Side-chain replacements in a minibinder against a bacterial CheW-like protein

The starting design was a 64-residue minibinder that rested its first helix and the end of its third against a bacterial CheW-like domain-containing protein. All structures and outcomes described here came from computation, and none was measured experimentally.

Target sequence: MPRAVICLHGGNRYAIPLSAVRRVTEMSYVSRVPRAPPSLLGIMNTQGRVACLVDLGPLVGLKARPARPEGKVVMLQRARGEVGIYVSEVAGIADLPAEARDLPERQGAAHAQVDSAEGPVKLIDPEQLQRAIDNLVEA

Starting binder sequence: MTKGEELHIKMYIIIALYASELPLDEQVEIFRRAARKNGIEEVEAYVAAFRKTLEEVRSGRRNR

A model of the two together, with the target as the first chain:
């Protein structure tokens, strides 16, 4: 059973496999990039290095919304570089149920859903998430 | 959006994804070379803005 970081964003619950997460951190200094795609919230400091800060919303079929200072950043595992995913809240780490149901309609990187005591949880495909981020430079 | 503006935005992403560990001067030089290769006008104005932004982010504070 893979463990996942459970994130709250846009009124939905999302699970990002723990193996795809480098760390969860607080928001830090963010420099906005004017006229950037809606998903790019800006460039953030992480431990003295530059990271992209990307809103989960557009990556899962929701509209971008302004980041709030009480939000969290899920830093992704990458061979190199720094990318953080902005979410409204991190509820914790949980074991995912074995049985998942494909979403009836594609929602970006969200590909399936499981039921939980707190409601449905949409499963994030980490490869699709990373691909969406890489596509920010291919325009 | 102009070609220079598009490159400017893309380069922040490129630095974060592929060059975040490099010294500031090298990060800035990556942008300068890309701007020249793409025929961007007013390269040094773009470079100055790029450097200032990277300095602020790398320090974790706004320098004004």

The binder's first helix ran from the target loop around Val33, across the strand bearing Val50 and Cys52, and alongside the target helix containing Val137. Its third helix met target Ile43 to Asn45. Each candidate was made from the best binder so far, termed the baseline, and compared with it.

The first candidate changed lysine 10 to phenylalanine and alanine 16 to isoleucine. The lysine had touched target Ala139, while the alanine sat against target Val50, Ala51 and Cys52. It ranked far worse, and no reliable complex emerged. Isoleucine may have been too large for a site where the binder's backbone hydrogen-bonded to that of target Glu82.

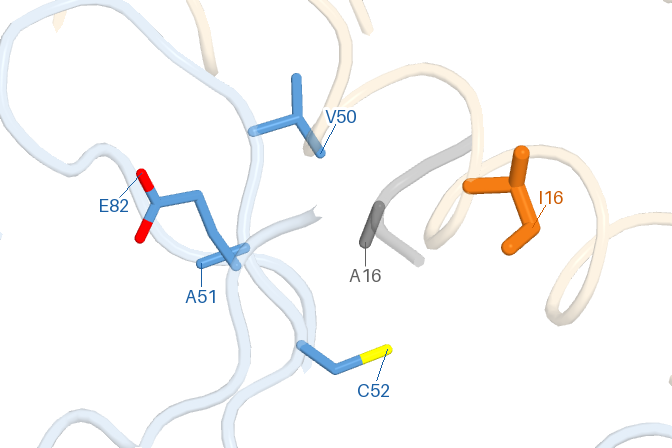
Alanine 16 to isoleucine, overlaid on the baseline pose near target Val50 and Cys52, with the old side chain gray, the new orange and target residues blue. The close-ups each come from a single predicted structure, whose polar contacts are dashed; a bond that most other predictions lack is treated as absent in the text.

Isoleucine 9 to valine was paired with glycine 60 to arginine. The isoleucine had contacted target Val33, Arg35 and Ala36, and the glycine grazed target Tyr29 and Asn45. Predicted affinity decreased. The arginine reached target Tyr29 and Ser31, but the shorter valine lost target Arg35 and binder Val57 left target Val50, losses that perhaps outweighed the gain.

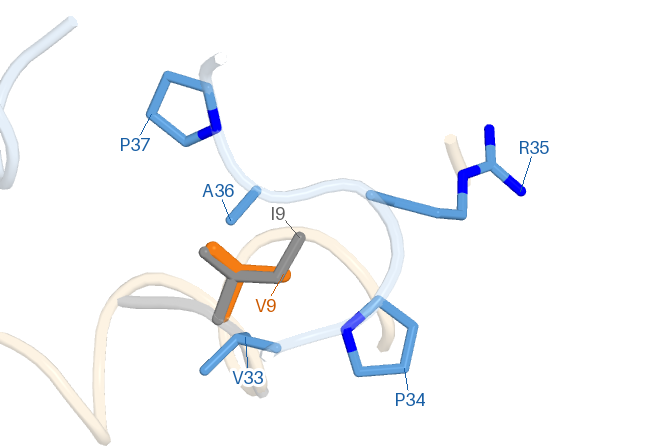
Isoleucine 9 to valine, beside target Val33 to Pro37.

Lysine 10 to valine and glycine 60 to leucine altered the residues beside target Ala139 and Tyr29, respectively. This candidate ranked far worse and could not be placed with confidence. Lost charge or reduced loop flexibility might have been responsible.

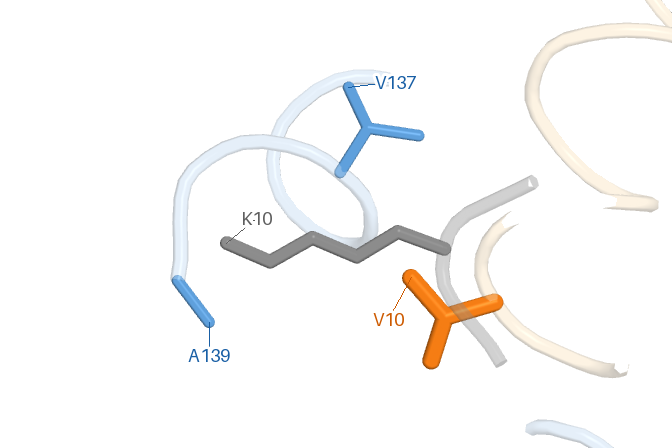
Lysine 10 to valine, overlaid on the baseline pose near target Val137 and Ala139.

The next replacements were isoleucine 9 to asparagine, at the target's Val33 loop, and arginine 58 to leucine, where the arginine had met target Asn45 and Val50. The pair ranked better and became the baseline. The asparagine hydrogen-bonded to the backbone of target Pro34, and the leucine added contact with target Arg49. Either that bond or the removal of a positive charge near the target arginine could have helped.

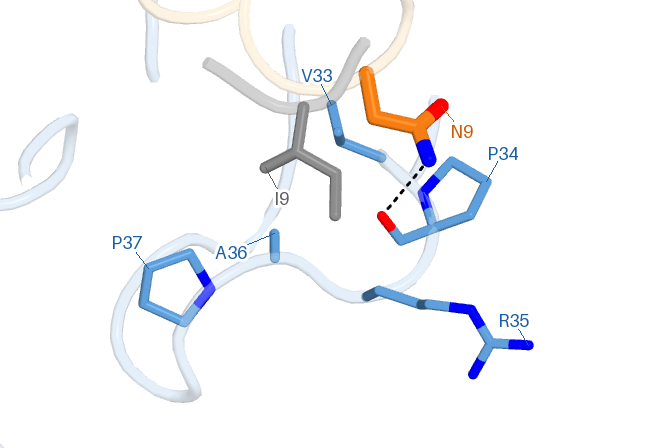
Isoleucine 9 to asparagine, with target Val33, Pro34 and Arg35.

Lysine 10 to valine was then combined with leucine 17 to proline and glutamate 21 to leucine. In this baseline, the lysine bonded to the backbone of target Val137, the leucine touched target Cys52, and the glutamate formed a salt bridge with target Arg80. The result ranked far worse, with no dependable binding arrangement. Proline probably disturbed the first helix, although its effect was not isolated.

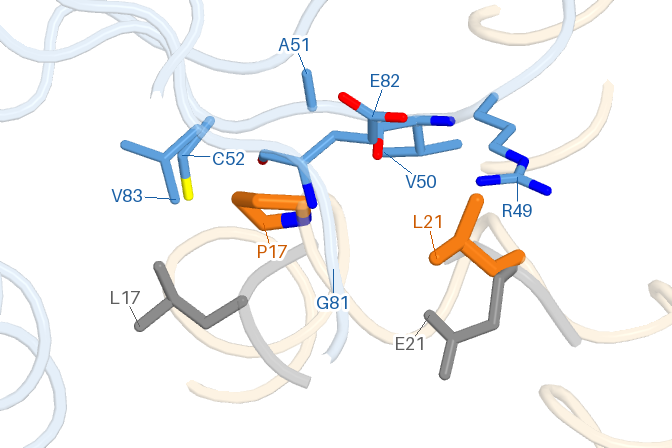
Leucine 17 to proline and glutamate 21 to leucine, overlaid on the baseline pose near target Cys52 and Gly81.

Alanine 19 to tyrosine accompanied valine 57 to isoleucine. The alanine had no stable partner, whereas the valine lay on target Ile43, Met44 and Asn45. Predicted affinity increased, and both were retained. The tyrosine stayed free of the target, while the isoleucine exchanged target Met44 for Ser31 and Val50, suggesting that its extra carbon filled the site better.

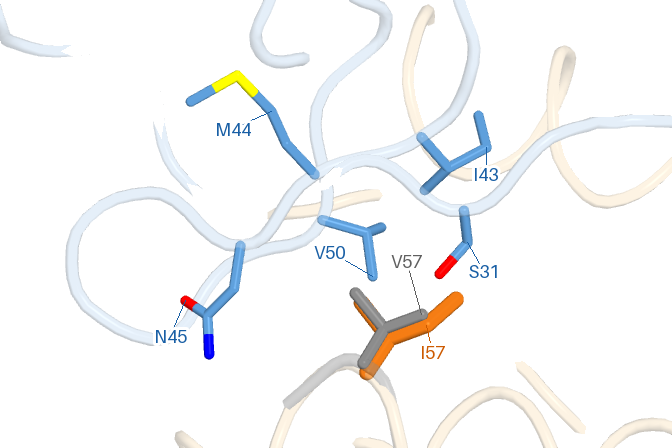
Valine 57 to isoleucine, among target Ser31, Ile43, Asn45 and Val50.

Alanine 48 to lysine and alanine 49 to histidine affected third-helix positions without lasting target contacts. The ranking hardly moved, and the baseline stood. Neither new side chain engaged the target, which probably explained the indifference.

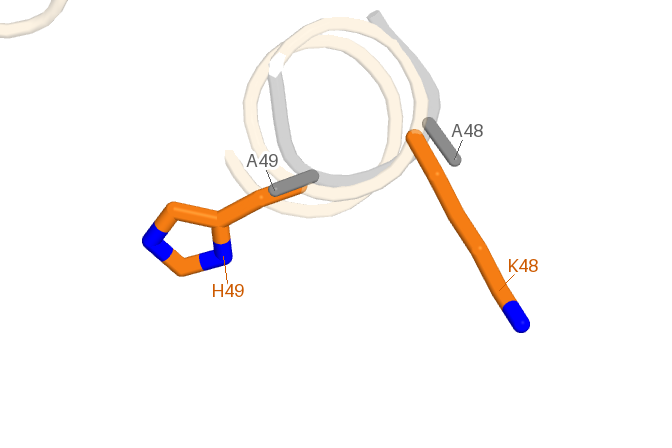
Alanine 48 to lysine and alanine 49 to histidine, with no target residue close enough to draw.

Another candidate changed asparagine 9 to lysine and leucine 58 to tyrosine. The asparagine had rested on target Val33 and Pro34, and the leucine on target Arg49 and Val50. Predicted affinity decreased sharply. Although the tyrosine added target Gly48, the lysine lost target Pro34 and binder Ile13 left target Cys52. The larger residues may have displaced the first helix.

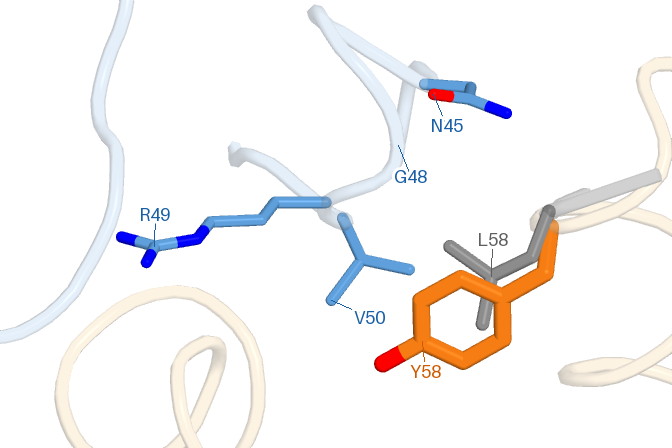
Leucine 58 to tyrosine, with target Gly48, Arg49 and Val50.

Methionine 1 to tyrosine and glutamate 21 to tyrosine replaced residues that had touched target Arg35 and bonded to the backbone of target Gly81, respectively. Predicted affinity was essentially unchanged, and neither was kept. Binder Tyr1 lay against target Pro34 and Arg35, and binder Tyr21 against target Arg80, apparently an even exchange.

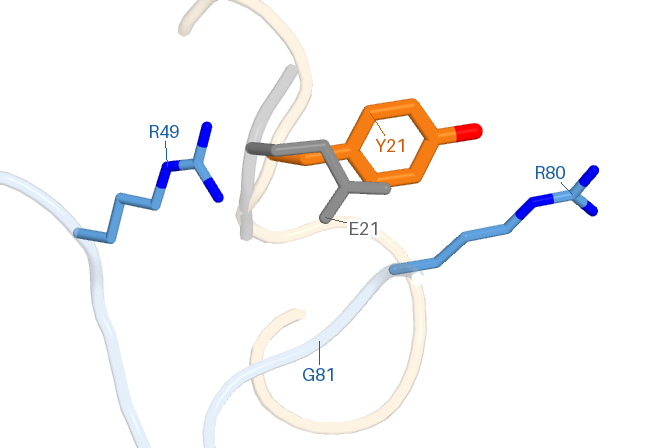
Glutamate 21 to tyrosine, near target Arg49, Arg80 and Gly81.

Lysine 10 to arginine, tyrosine 12 to leucine and serine 20 to alanine came together. The lysine and serine had bonded to the target backbone at Val137 and Glu82, respectively, and the tyrosine had touched target Ile43. This candidate ranked better and was carried forward. The arginine preserved its bond, the leucine only brushed target Ile43, and the alanine nestled against target Val50, Gly81 and Glu82. These contacts did not reveal which replacement mattered.

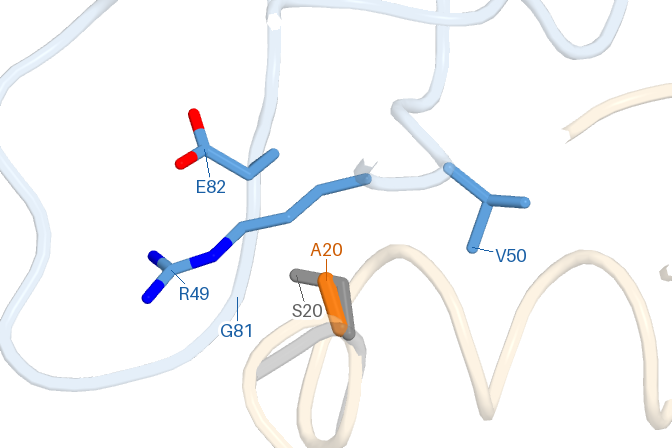
Serine 20 to alanine, beside target Val50, Gly81 and Glu82.

Alanine 20 to serine, at that same site by target Glu82, was tested with asparagine 38 to glutamate, which lay outside the interface. The candidate ranked level with the baseline and was set aside. Serine regained its backbone bond and the glutamate found no partner, so position 20 seemed to accept either small residue.

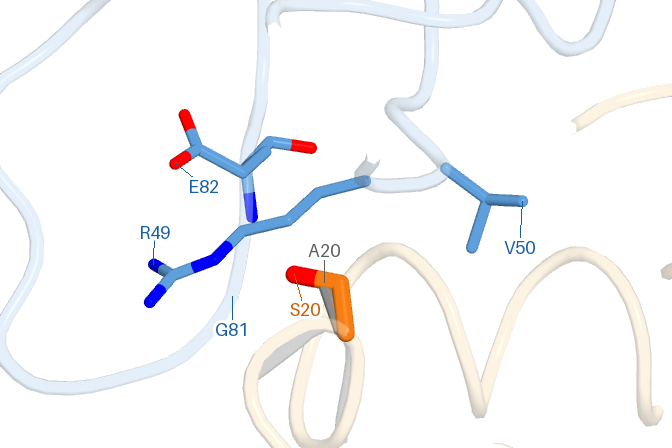
Alanine 20 to serine, beside target Val50 and Glu82.

Alanine 16 to serine and leucine 17 to tryptophan changed neighbours that both touched target Cys52. A large decrease in predicted affinity followed. The tryptophan spread onto target Val83, Ile133, Asp134 and Val137, but binder Arg10 and Ile14 lost target Val137, and binder Tyr18 lost its bond to target Asp134. The large ring may have wedged the helices apart, and burying the serine hydroxyl could also have been costly.

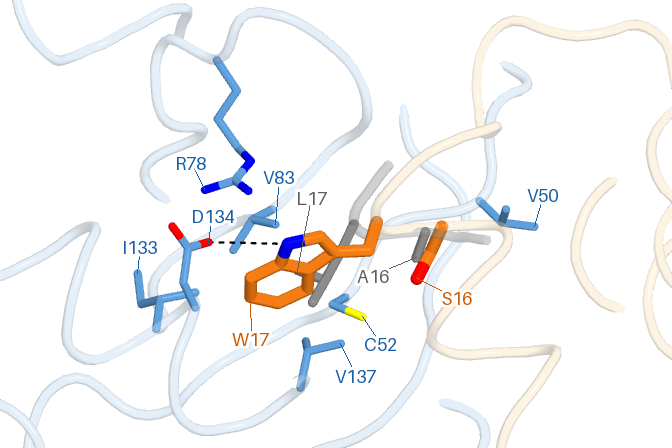
Leucine 17 to tryptophan and alanine 16 to serine, with target Cys52, Ile133 and Val137.

Arginine 10 to valine was coupled with leucine 17 to phenylalanine. The arginine had bonded to target Val137, and the leucine had met target Cys52 and Arg78. This pair ranked worse. The valine had no stable contact, and although the ring reached target Val83, Ile133 and Val137, binder Ile13 and Ile14 lost target Val137. Bulk at position 17 again appeared to come at its neighbours' expense.

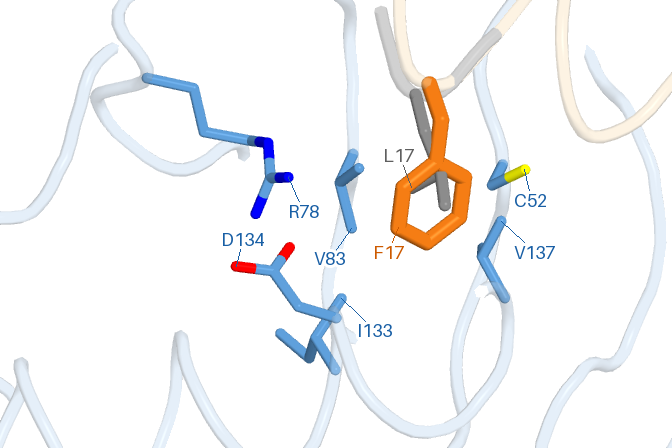
Leucine 17 to phenylalanine, among target Cys52, Val83, Ile133 and Val137.

Tyrosine 18 to phenylalanine removed a hydroxyl from a residue hydrogen-bonded to target Asp134, while asparagine 63 to arginine altered an unengaged position. The ranking was similar, leaving the baseline in place. The ring still touched target Asp134 and the arginine reached target Tyr29, so the bond was perhaps dispensable or compensated.

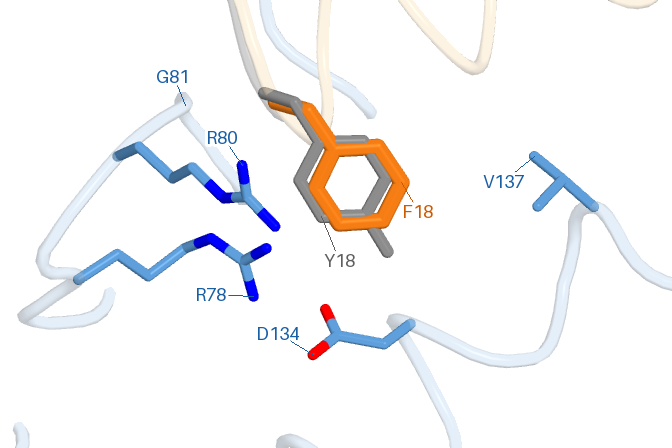
Tyrosine 18 to phenylalanine, near target Arg78 and Asp134.

Tyrosine 18 to aspartate, alanine 20 to asparagine and glutamate 21 to histidine replaced residues lying against target Asp134, Val50 and Arg80, respectively. Predicted affinity held steady, and none was adopted. The aspartate formed a salt bridge with target Arg78 and the others bonded to the target backbone. These gains may have been offset by lost backbone bonds from binder Ala16 and Leu17 to target Glu82 and Arg78.

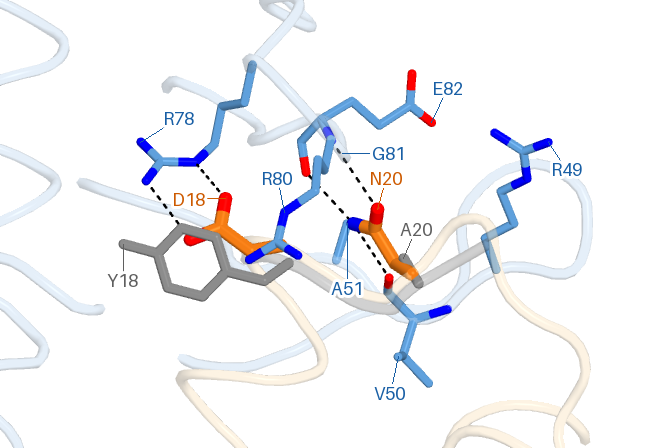
Alanine 20 to asparagine and tyrosine 18 to aspartate, with target Val50, Arg78 and Glu82.

Arginine 10 to isoleucine, alanine 20 to tyrosine and glycine 60 to asparagine were also combined. The arginine had bonded to target Val137, the alanine had fitted against target Val50, Gly81 and Glu82, and the glycine had skimmed target Asn45. The candidate ranked far worse and yielded no trustworthy pose. Tyrosine plausibly overfilled its site, though the other replacements could have contributed.

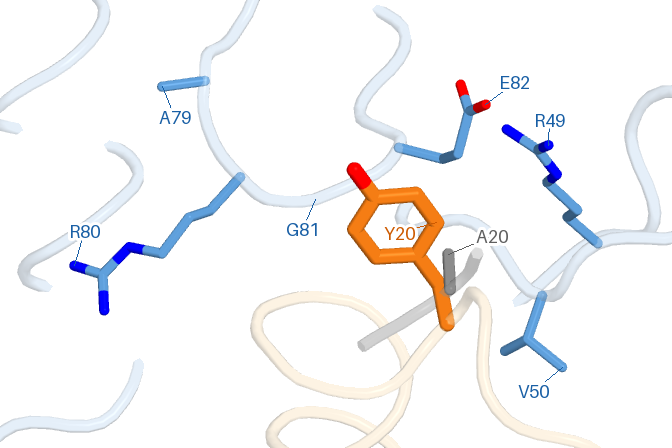
Alanine 20 to tyrosine, overlaid on the baseline pose near target Val50, Gly81 and Glu82.

The best design overall was therefore the tenth candidate, which differed from the start by Asn9, Arg10, Leu12, Tyr19, Ala20, Ile57 and Leu58. It ranked far better than the starting design, and its interface was predicted with confidence.

Final binder sequence: MTKGEELHNRMLIIIALYYAELPLDEQVEIFRRAARKNGIEEVEAYVAAFRKTLEEILSGRRNR

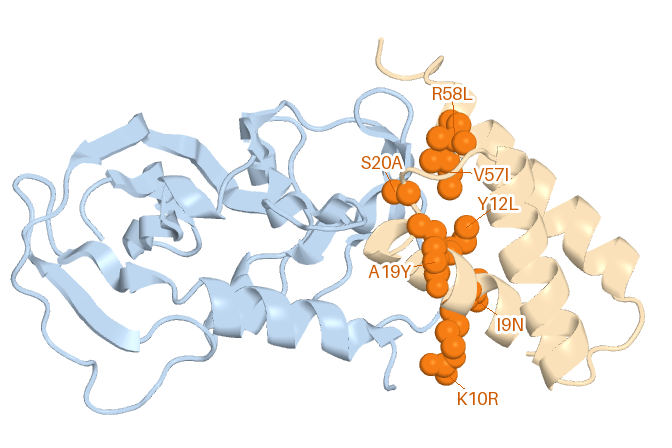
The whole final complex, with the target pale blue, the binder pale orange and side chains that differ from the start as orange spheres.

The predictions favored a hydrophobic first-helix face, with binder Ile13, Ile14, Ala16 and Leu17 covering the target around Cys52 and Val137. A second patch, binder Ile57 and Leu58, placed aliphatic side chains by target Val50 and bonded through its backbone to target Asn45. Around these, the preferred binders had asparagine at position 9, a long basic residue at 10 able to reach the target backbone, and a compact residue at 20, while positions 18 and 21 tolerated varied chemistry. Because replacements always came in groups, each preference remained an inference. With that reservation, the predictions favored keeping alanine at 16 and avoiding hydrophobic residues at 10, aromatic residues or proline at 17, tyrosine at 20, and lysine at 9 paired with tyrosine at 58.